This document is about nanobody binders for a winged helix-turn-helix domain from Prevotella; residues are numbered sequentially along each chain.

Target sequence: MVEKKNVTKTTTKRTATKKACVKKAPVKVDLSSENVGFKAGDVYNALVAENRGLAVSEIAKTANISIEEAYLGIGWLLKEGKINSEDEKLVLA
Starting nanobody, the first template: DVQLVESGGGVVQPGGSLRLSCVASGYTFGDDPLGWYRQAPGKEREKVAHIGGGDRTNYADSAKGRFTISRDESKNTVYLQMNSLRPEDTAAYYCRAFYLSEGRNYWGQGTLVTVSS

Predicted structure:
Amino acid sequence: MVEKKNVTKTTTKRTATKKACVKKAPVKVDLSSENVGFKAGDVYNALVAENRGLAVSEIAKTANISIEEAYLGIGWLLKEGKINSEDEKLVLA
Amino acid sequence: DVQLVESGGGVVQPGGSLRLSCVASGYTFGDDPLGWYRQAPGKEREKVAHIGGGDRTNYADSAKGRFTISRDESKNTVYLQMNSLRPEDTAAYYCRAFYLSEGRNYWGQGTLVTVSS
Repeated sequence: MVEKKNVTKTTTKRTATKKACVKKAPVKVDLSSENVGFKAGDVYNALVAENRGLAVSEIAKTANISIEEAYLGIGWLLKEGKINSEDEKLVLA
Repeated sequence: DVQLVESGGGVVQPGGSLRLSCVASGYTFGDDPLGWYRQAPGKEREKVAHIGGGDRTNYADSAKGRFTISRDESKNTVYLQMNSLRPEDTAAYYCRAFYLSEGRNYWGQGTLVTVSS
């Protein structure tokens, strides 16, 4: 089967398409209890700073952490009773 | 009322040593996760070392074998002993604590370490 994109393979890719996903190293999550605890604190601080419910993606952006790290912190805080889930958002308890 | 105050930074020659201290007020560390981070100009802040319950420690690769984190509960203080310093260790160093009972992180104001070649 001939793929039309084969033509684009011969094109000098002048694409400066080094956009946001430019070779971002895979997220490597430190699973030590200390690091996970610090991510929980990052999540909590983000909720305090915004003073409203936040979706997971908003938490990650506000705290400047990965989505994976945000989920770890959220799990910790839910277990400790520091936050609640409400309409697919996290709120302070 | 929680404050973390670092001290002990300064200018040192390559191969030298410094000991950083971080004293907490309004908060007693206990078994809470504590750490040291650093930020060189133009770079992102990075972990240097963590210490947790049972004095369990872990270190960034760049610090292993040269830096030691420790704490003294009686003085409510966490330390970073830095040996065999290199120019690339030049940065502002920050103390960090996760206050378990509140669920919050706190940062100190930072202390500057300059290793001049």

Everything said here about structure and binding is computed; nothing has been measured.

## Leu34Met

Describe how the Leu34Met mutant binds the target compared with the template, which here is the starting nanobody.

It is predicted to bind more weakly, by a plain margin, so the template stays. Residue 34 is in CDR1, where Leu34 only grazes the target's Phe38. Met34 makes the same slight contact. Both side chains are nonpolar and similar in size, so the contacts don't explain the loss.

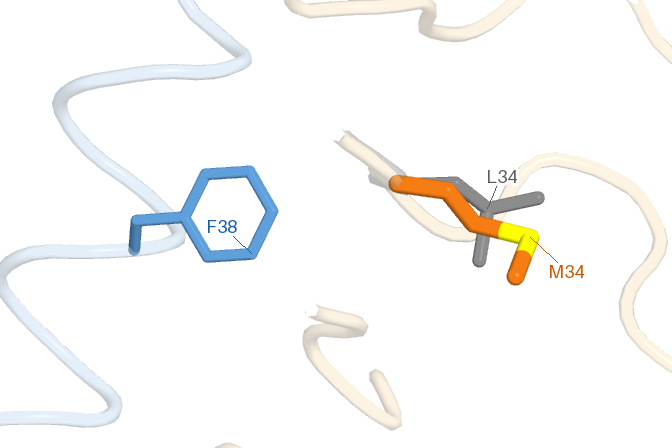
Close-up of Leu34Met with the target's Phe38 in blue, the old side chain in gray and the new one in orange. In every panel, a dashed line is a polar contact in that particular model; the text follows the consensus of the predictions, so the two can differ.

## Leu34Phe + Gly35Leu

Would the Leu34Phe + Gly35Leu mutant outcompete the template for the target?

No, it would plausibly lose, and by a large margin; the template is kept. Both CDR1 residues touch the target's Phe38 only lightly in the template. With the two mutations together, the model no longer settles on a trustworthy pose. Both new side chains are bulkier, so crowding may be the trouble, but the pair can't show which mutation matters more.

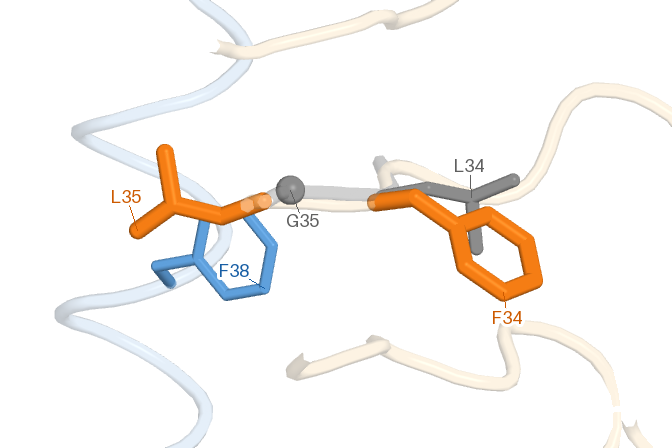
Close-up of Leu34Phe and Gly35Leu, laid onto the earlier design's pose, with the target's Phe38.

## Leu34Tyr + Asn105Pro

Could you give a verdict on Leu34Tyr + Asn105Pro: a help, a hindrance, or neither for binding the target?

A hindrance, and a large one by prediction, so the template is unchanged. Asn105, in CDR3, has much to lose. Its side chain hydrogen-bonds to the backbone of the target's Phe38 and to Asp42, its backbone hydrogen-bonds to Asn45, and it also touches Phe38 and Gly41. The mutant has no reliable pose. Proline has no polar side chain to replace asparagine's, a likely part of the loss, though Leu34Tyr may contribute.

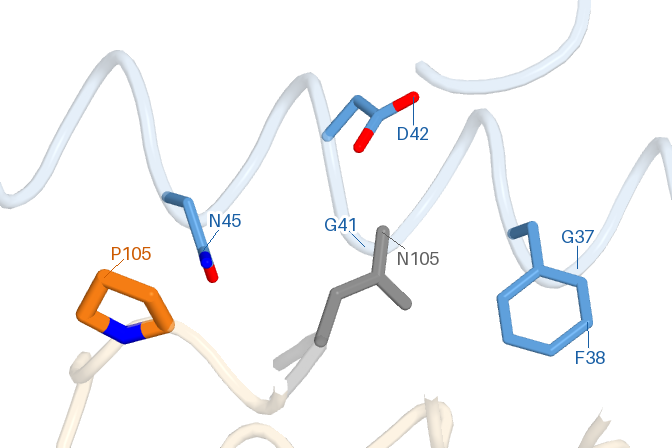
Close-up of Asn105Pro, laid onto the earlier design's pose, with the target's Gly37, Phe38, Gly41, Asp42 and Asn45.

## Phe98Met + Asn105His

Is the Phe98Met + Asn105His mutant worth pursuing for binding?

No, it is predicted to bind far worse, and the template remains. Phe98, in CDR3, lies against the target's Gly37, Phe38, Ala40, Gly41 and Trp76, while Asn105 holds its hydrogen bonds nearby. Neither set of contacts can be read with confidence in the mutant. Methionine gives up an aromatic ring in an aromatic setting, and histidine is larger than asparagine; either change could be to blame.

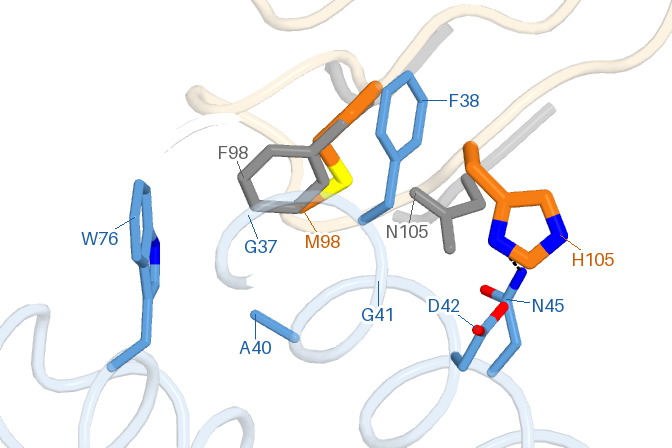
Close-up of Phe98Met and Asn105His with the target's Gly37, Phe38, Ala40, Gly41, Asp42, Asn45 and Trp76.

## Leu100Phe + Asn105Asp

Is Leu100Phe + Asn105Asp deleterious to binding of the target?

Yes, strongly so by prediction; the template holds. Leu100, in CDR3, rests against the target's Trp76, a surface that phenylalanine might also be expected to suit. Asn105Asp, however, puts a negative charge beside the target's Asp42, and repulsion there is a plausible cause. The mutant's pose is too uncertain to confirm this, and the pair doesn't separate the two effects.

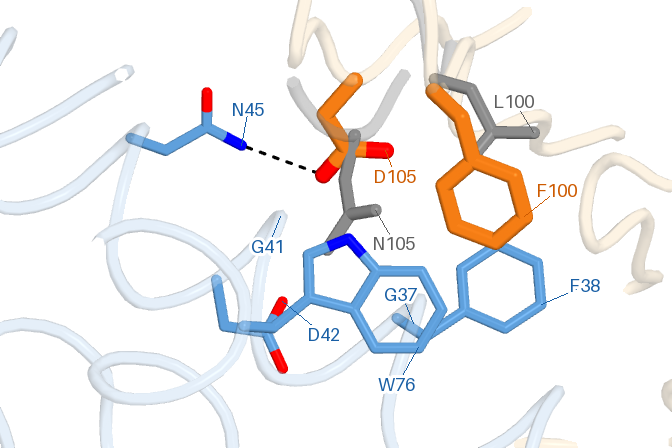
Close-up of Leu100Phe and Asn105Asp with the target's Gly37, Phe38, Gly41, Asp42, Asn45 and Trp76.

## Asn105Asp

Describe how the Asn105Asp mutant binds the target compared with the template, now that this mutation stands alone.

It is predicted to bind far more weakly, so the template is retained. This single change is enough for a large loss, and again no dependable pose emerges. Asparagine and aspartate are nearly the same size, so the likely problem is charge: a neutral side chain that hydrogen-bonds to the target's Asp42 becomes a negative one facing a negative residue.

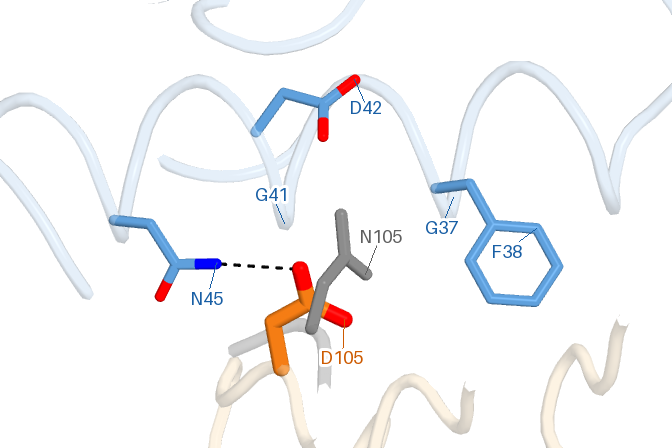
Close-up of Asn105Asp with the target's Gly37, Phe38, Gly41, Asp42 and Asn45.

## Arg56Asn + Gly103Ser

Would the Arg56Asn + Gly103Ser mutant outcompete the template for the target?

Plausibly not; it would be expected to lose by a plain margin, and the template stands. Arg56, in CDR2, forms a salt bridge with the target's Glu34 and a hydrogen bond to Ser33. Asn56 merely brushes Glu34, and the binder's His50 loses its contact with Glu34 too. In CDR3, Ser103 gains contact with the target's Tyr44 and Lys82. The lost charge pairing probably outweighs that gain, though the mutations weren't separated.

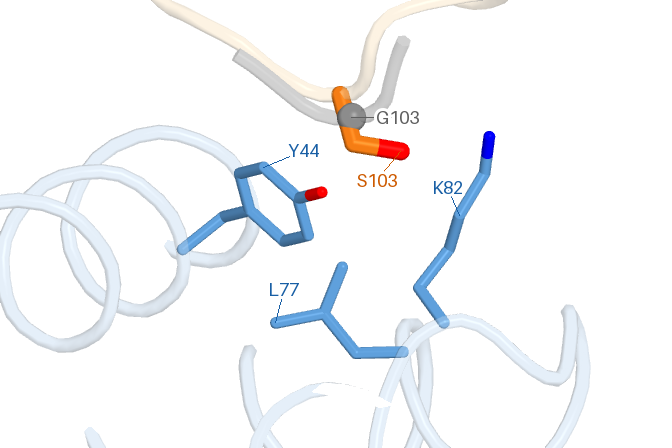
Close-up of Gly103Ser with the target's Tyr44, Leu77 and Lys82.

## Arg56Ser + Leu100Arg

What is the verdict on Arg56Ser + Leu100Arg: a help, a hindrance, or neither?

A help, and a large one by prediction: this mutant becomes the new template. Ser56 gives up the salt bridge with the target's Glu34 but keeps a hydrogen bond to it. Arg100 still lies against Trp76, as Leu100 did, and adds a salt bridge with Glu80. That new pairing of opposite charges is the likeliest source of the gain, although the two mutations arrive together.

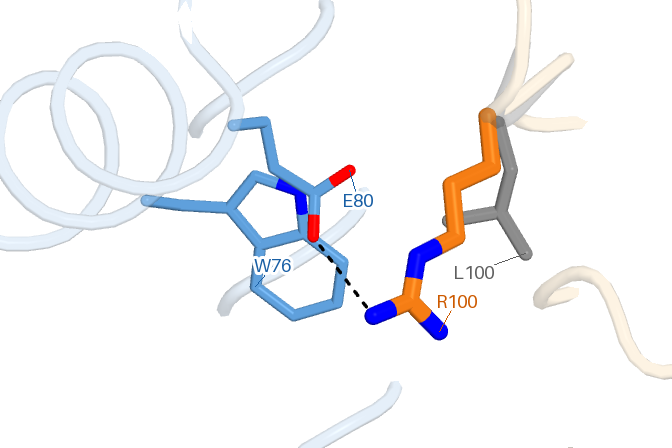
Close-up of Leu100Arg with the target's Trp76 and Glu80.

## Pro33Tyr + Phe98Leu

Is the Pro33Tyr + Phe98Leu mutant worth pursuing for binding?

No, it is predicted to bind worse, by a plain margin, so the template carrying Ser56 and Arg100 stays. Pro33, in CDR1, touches the target's Glu34 and Phe38. Tyr33 reaches further, to Ser33, Gly37 and Trp76 as well, with a hydrogen bond to Ser33. Leu98, though, keeps only Gly37 and Phe38 of the five residues Phe98 touches. The smaller, non-aromatic side chain may cost more than tyrosine brings, but the pair leaves this open.

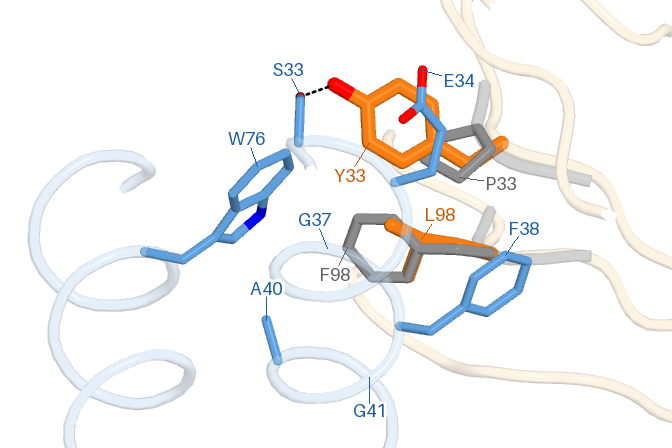
Close-up of Pro33Tyr and Phe98Leu with the target's Ser33, Glu34, Gly37, Phe38, Ala40, Gly41 and Trp76.

## Pro33Ile + Gly103Leu

Is Pro33Ile + Gly103Leu deleterious to binding of the target?

Yes, plainly so by prediction, and the template doesn't change. Ile33 keeps the contacts with the target's Glu34 and Phe38. Leu103 presses against Tyr44, Leu77 and Lys82, where Gly103 made only light contact, and the binder's Arg104 gains a hydrogen bond to Asn45. Against that, Ser101 loses its backbone hydrogen bond to Lys82. The bulk of Leu103 may disturb the loop, but this mutant alone can't assign the blame.

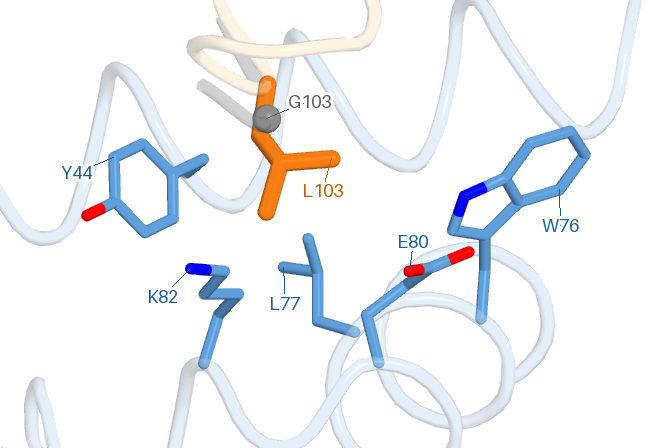
Close-up of Gly103Leu with the target's Tyr44, Trp76, Leu77, Glu80 and Lys82.

## Leu34Ile + Arg100Thr

Describe how the Leu34Ile + Arg100Thr mutant binds the target compared with the template.

It is predicted to bind far more weakly, so the template stays in place. Ile34 grazes the target's Phe38 just as Leu34 does. Thr100 loses the salt bridge with Glu80 and keeps only faint contact with Trp76 and Lys82. A new backbone hydrogen bond from the binder's Gly52 to Glu34 doesn't make up for it. The missing positive charge is the likelier cause, with some doubt left over Leu34Ile.

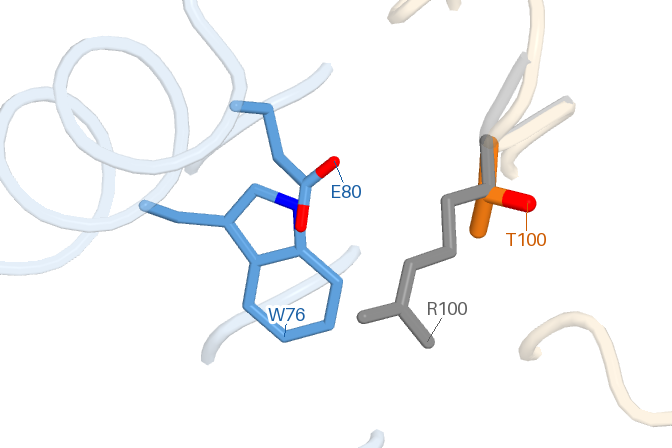
Close-up of Arg100Thr with the target's Trp76 and Glu80.

## Gly52Leu

Would the Gly52Leu mutant outcompete the template for the target?

No, it would plausibly lose by a wide margin, and the template is kept. Gly52, in CDR2, sits close to the target's Glu34 with only slight contact. Once leucine is there, the predicted pose can't be trusted. A bulky nonpolar side chain beside a charged residue is a poor match in both size and polarity, which may explain the loss.

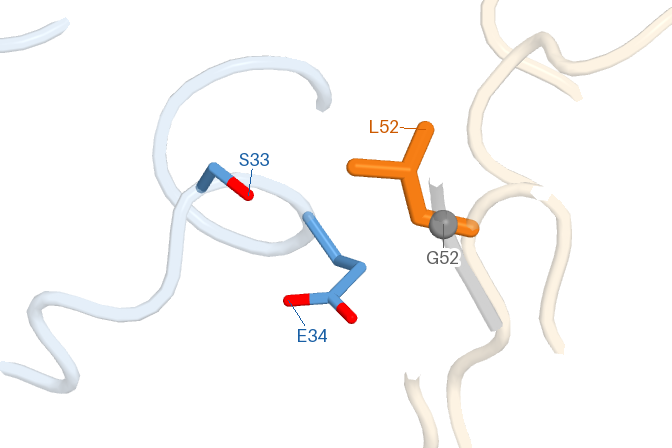
Close-up of Gly52Leu with the target's Ser33 and Glu34.

## Gly52Tyr

And Gly52Tyr: a help, a hindrance, or neither?

A hindrance, again large by prediction, leaving the template as it was. Tyr52 does gain contact with the target's Ser33 and Glu34. Meanwhile the binder's Ser56 loses its hydrogen bond to Glu34, and His50 loses its contact with Asn35. The large side chain seems to displace its neighbors' contacts.

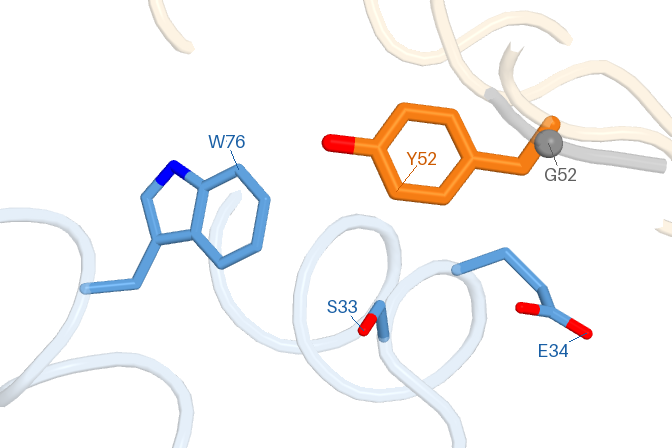
Close-up of Gly52Tyr with the target's Ser33, Glu34 and Trp76.

## Gly52Leu + Arg96Leu

Is the Gly52Leu + Arg96Leu mutant worth pursuing for binding?

No, the prediction is far worse binding, and the template remains. Leu52 touches the target's Ser33 and Glu34, but Ser56's hydrogen bond to Glu34 is gone. In CDR3, Leu96 still lies against Phe38 yet loses Arg96's salt bridge with Asp42. Gly52Leu alone already brings a large loss, so the separate cost of Arg96Leu can't be read here, though losing a charge pair is unlikely to help.

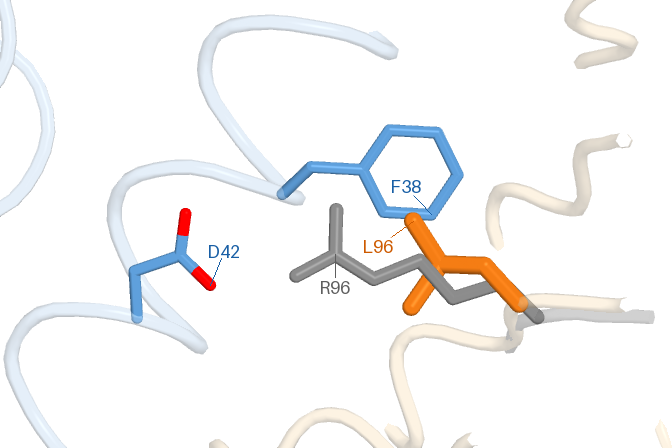
Close-up of Arg96Leu with the target's Phe38 and Asp42.

## Pro33Ile

Is Pro33Ile, on its own, deleterious to binding of the target?

No, it is predicted to be advantageous, by a plain margin, and this mutant becomes the new template. Ile33 keeps Pro33's contacts with the target's Glu34 and Phe38 and adds Gly37. A somewhat larger nonpolar side chain plausibly fills this spot better. Since the same mutation lost when paired with Gly103Leu, Leu103 looks like the harmful partner there.

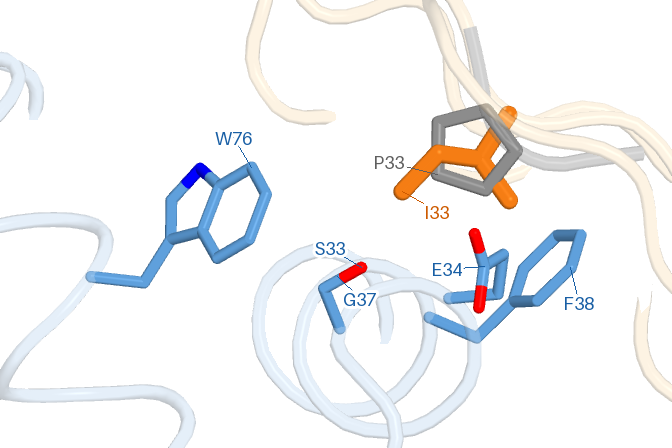
Close-up of Pro33Ile with the target's Ser33, Glu34, Gly37, Phe38 and Trp76.

## Arg100Tyr

Describe how the Arg100Tyr mutant binds the target compared with the template, which now also carries Ile33.

It is predicted to bind far more weakly, so the template is unchanged. Tyr100 still lies against the target's Trp76, but the salt bridge with Glu80 is lost. Aromatic contact alone evidently doesn't replace it, which suggests that the positive charge matters.

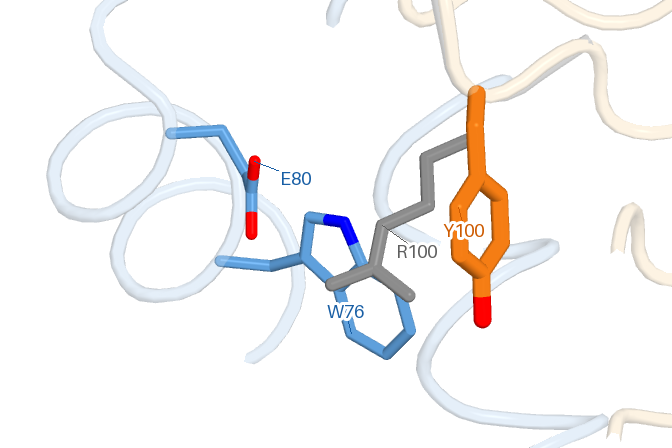
Close-up of Arg100Tyr with the target's Trp76 and Glu80.

## Thr28Asp + Leu34Met

Would the Thr28Asp + Leu34Met mutant outcompete the template for the target?

Plausibly not; the two look evenly matched, and the template is retained. Residue 28, in CDR1, has no steady contact with the target either as threonine or as aspartate. Met34 grazes Phe38 as Leu34 does, while Ile33 loses its contact with Gly37. Leu34Met alone lowered predicted binding to the starting nanobody; the contacts don't show why it appears harmless here.

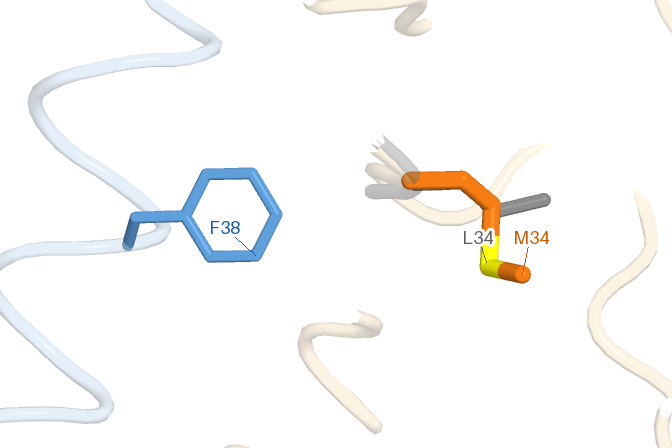
Close-up of Leu34Met with the target's Phe38.

The best design overall is therefore the starting nanobody with Pro33Ile, Arg56Ser and Leu100Arg, and its predicted advantage over the start is large.

Final sequence: DVQLVESGGGVVQPGGSLRLSCVASGYTFGDDILGWYRQAPGKEREKVAHIGGGDSTNYADSAKGRFTISRDESKNTVYLQMNSLRPEDTAAYYCRAFYRSEGRNYWGQGTLVTVSS

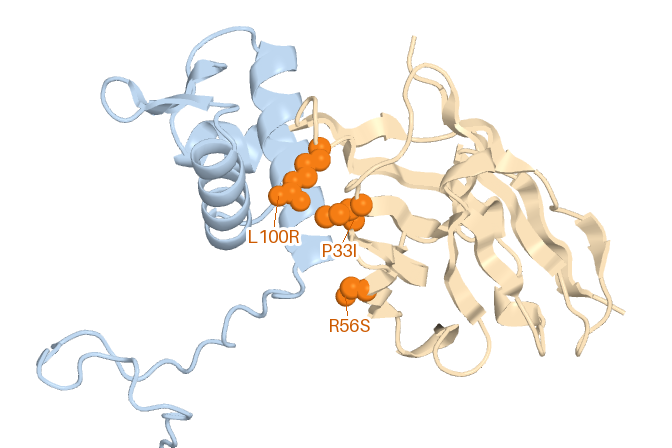
The whole final complex, with the target in pale blue, the binder in pale orange and the side chains that differ from the start as orange spheres.

## What this target wants from a binder

The predictions favor a CDR3 that combines aromatic, charged and polar side chains. Position 100 wants arginine, which can lie against the target's Trp76 and pair with Glu80; threonine and tyrosine both come with large losses. Position 105 wants asparagine: aspartate fails even alone, while proline and histidine fail in pairs. Phenylalanine at 98 covers the most target residues, and both mutants that replace it lose, though never as a single change. Arg96 pairs with Asp42 and is probably worth keeping.

In CDR1, position 33 favors isoleucine over proline against Glu34, Gly37 and Phe38. Position 34 offers little to gain, as no replacement improves on leucine. In CDR2, position 52 should stay glycine, since leucine and tyrosine both cost heavily. Serine at 56 works alongside Arg100, but its own effect is unknown. Lys47, in the framework, pairs with Asp30 and was never varied.

What to avoid is negative charge near Asp42, bulk at position 52, and probably leucine at position 103. New contacts alone are no guarantee: several mutants gain some and are still predicted to bind worse.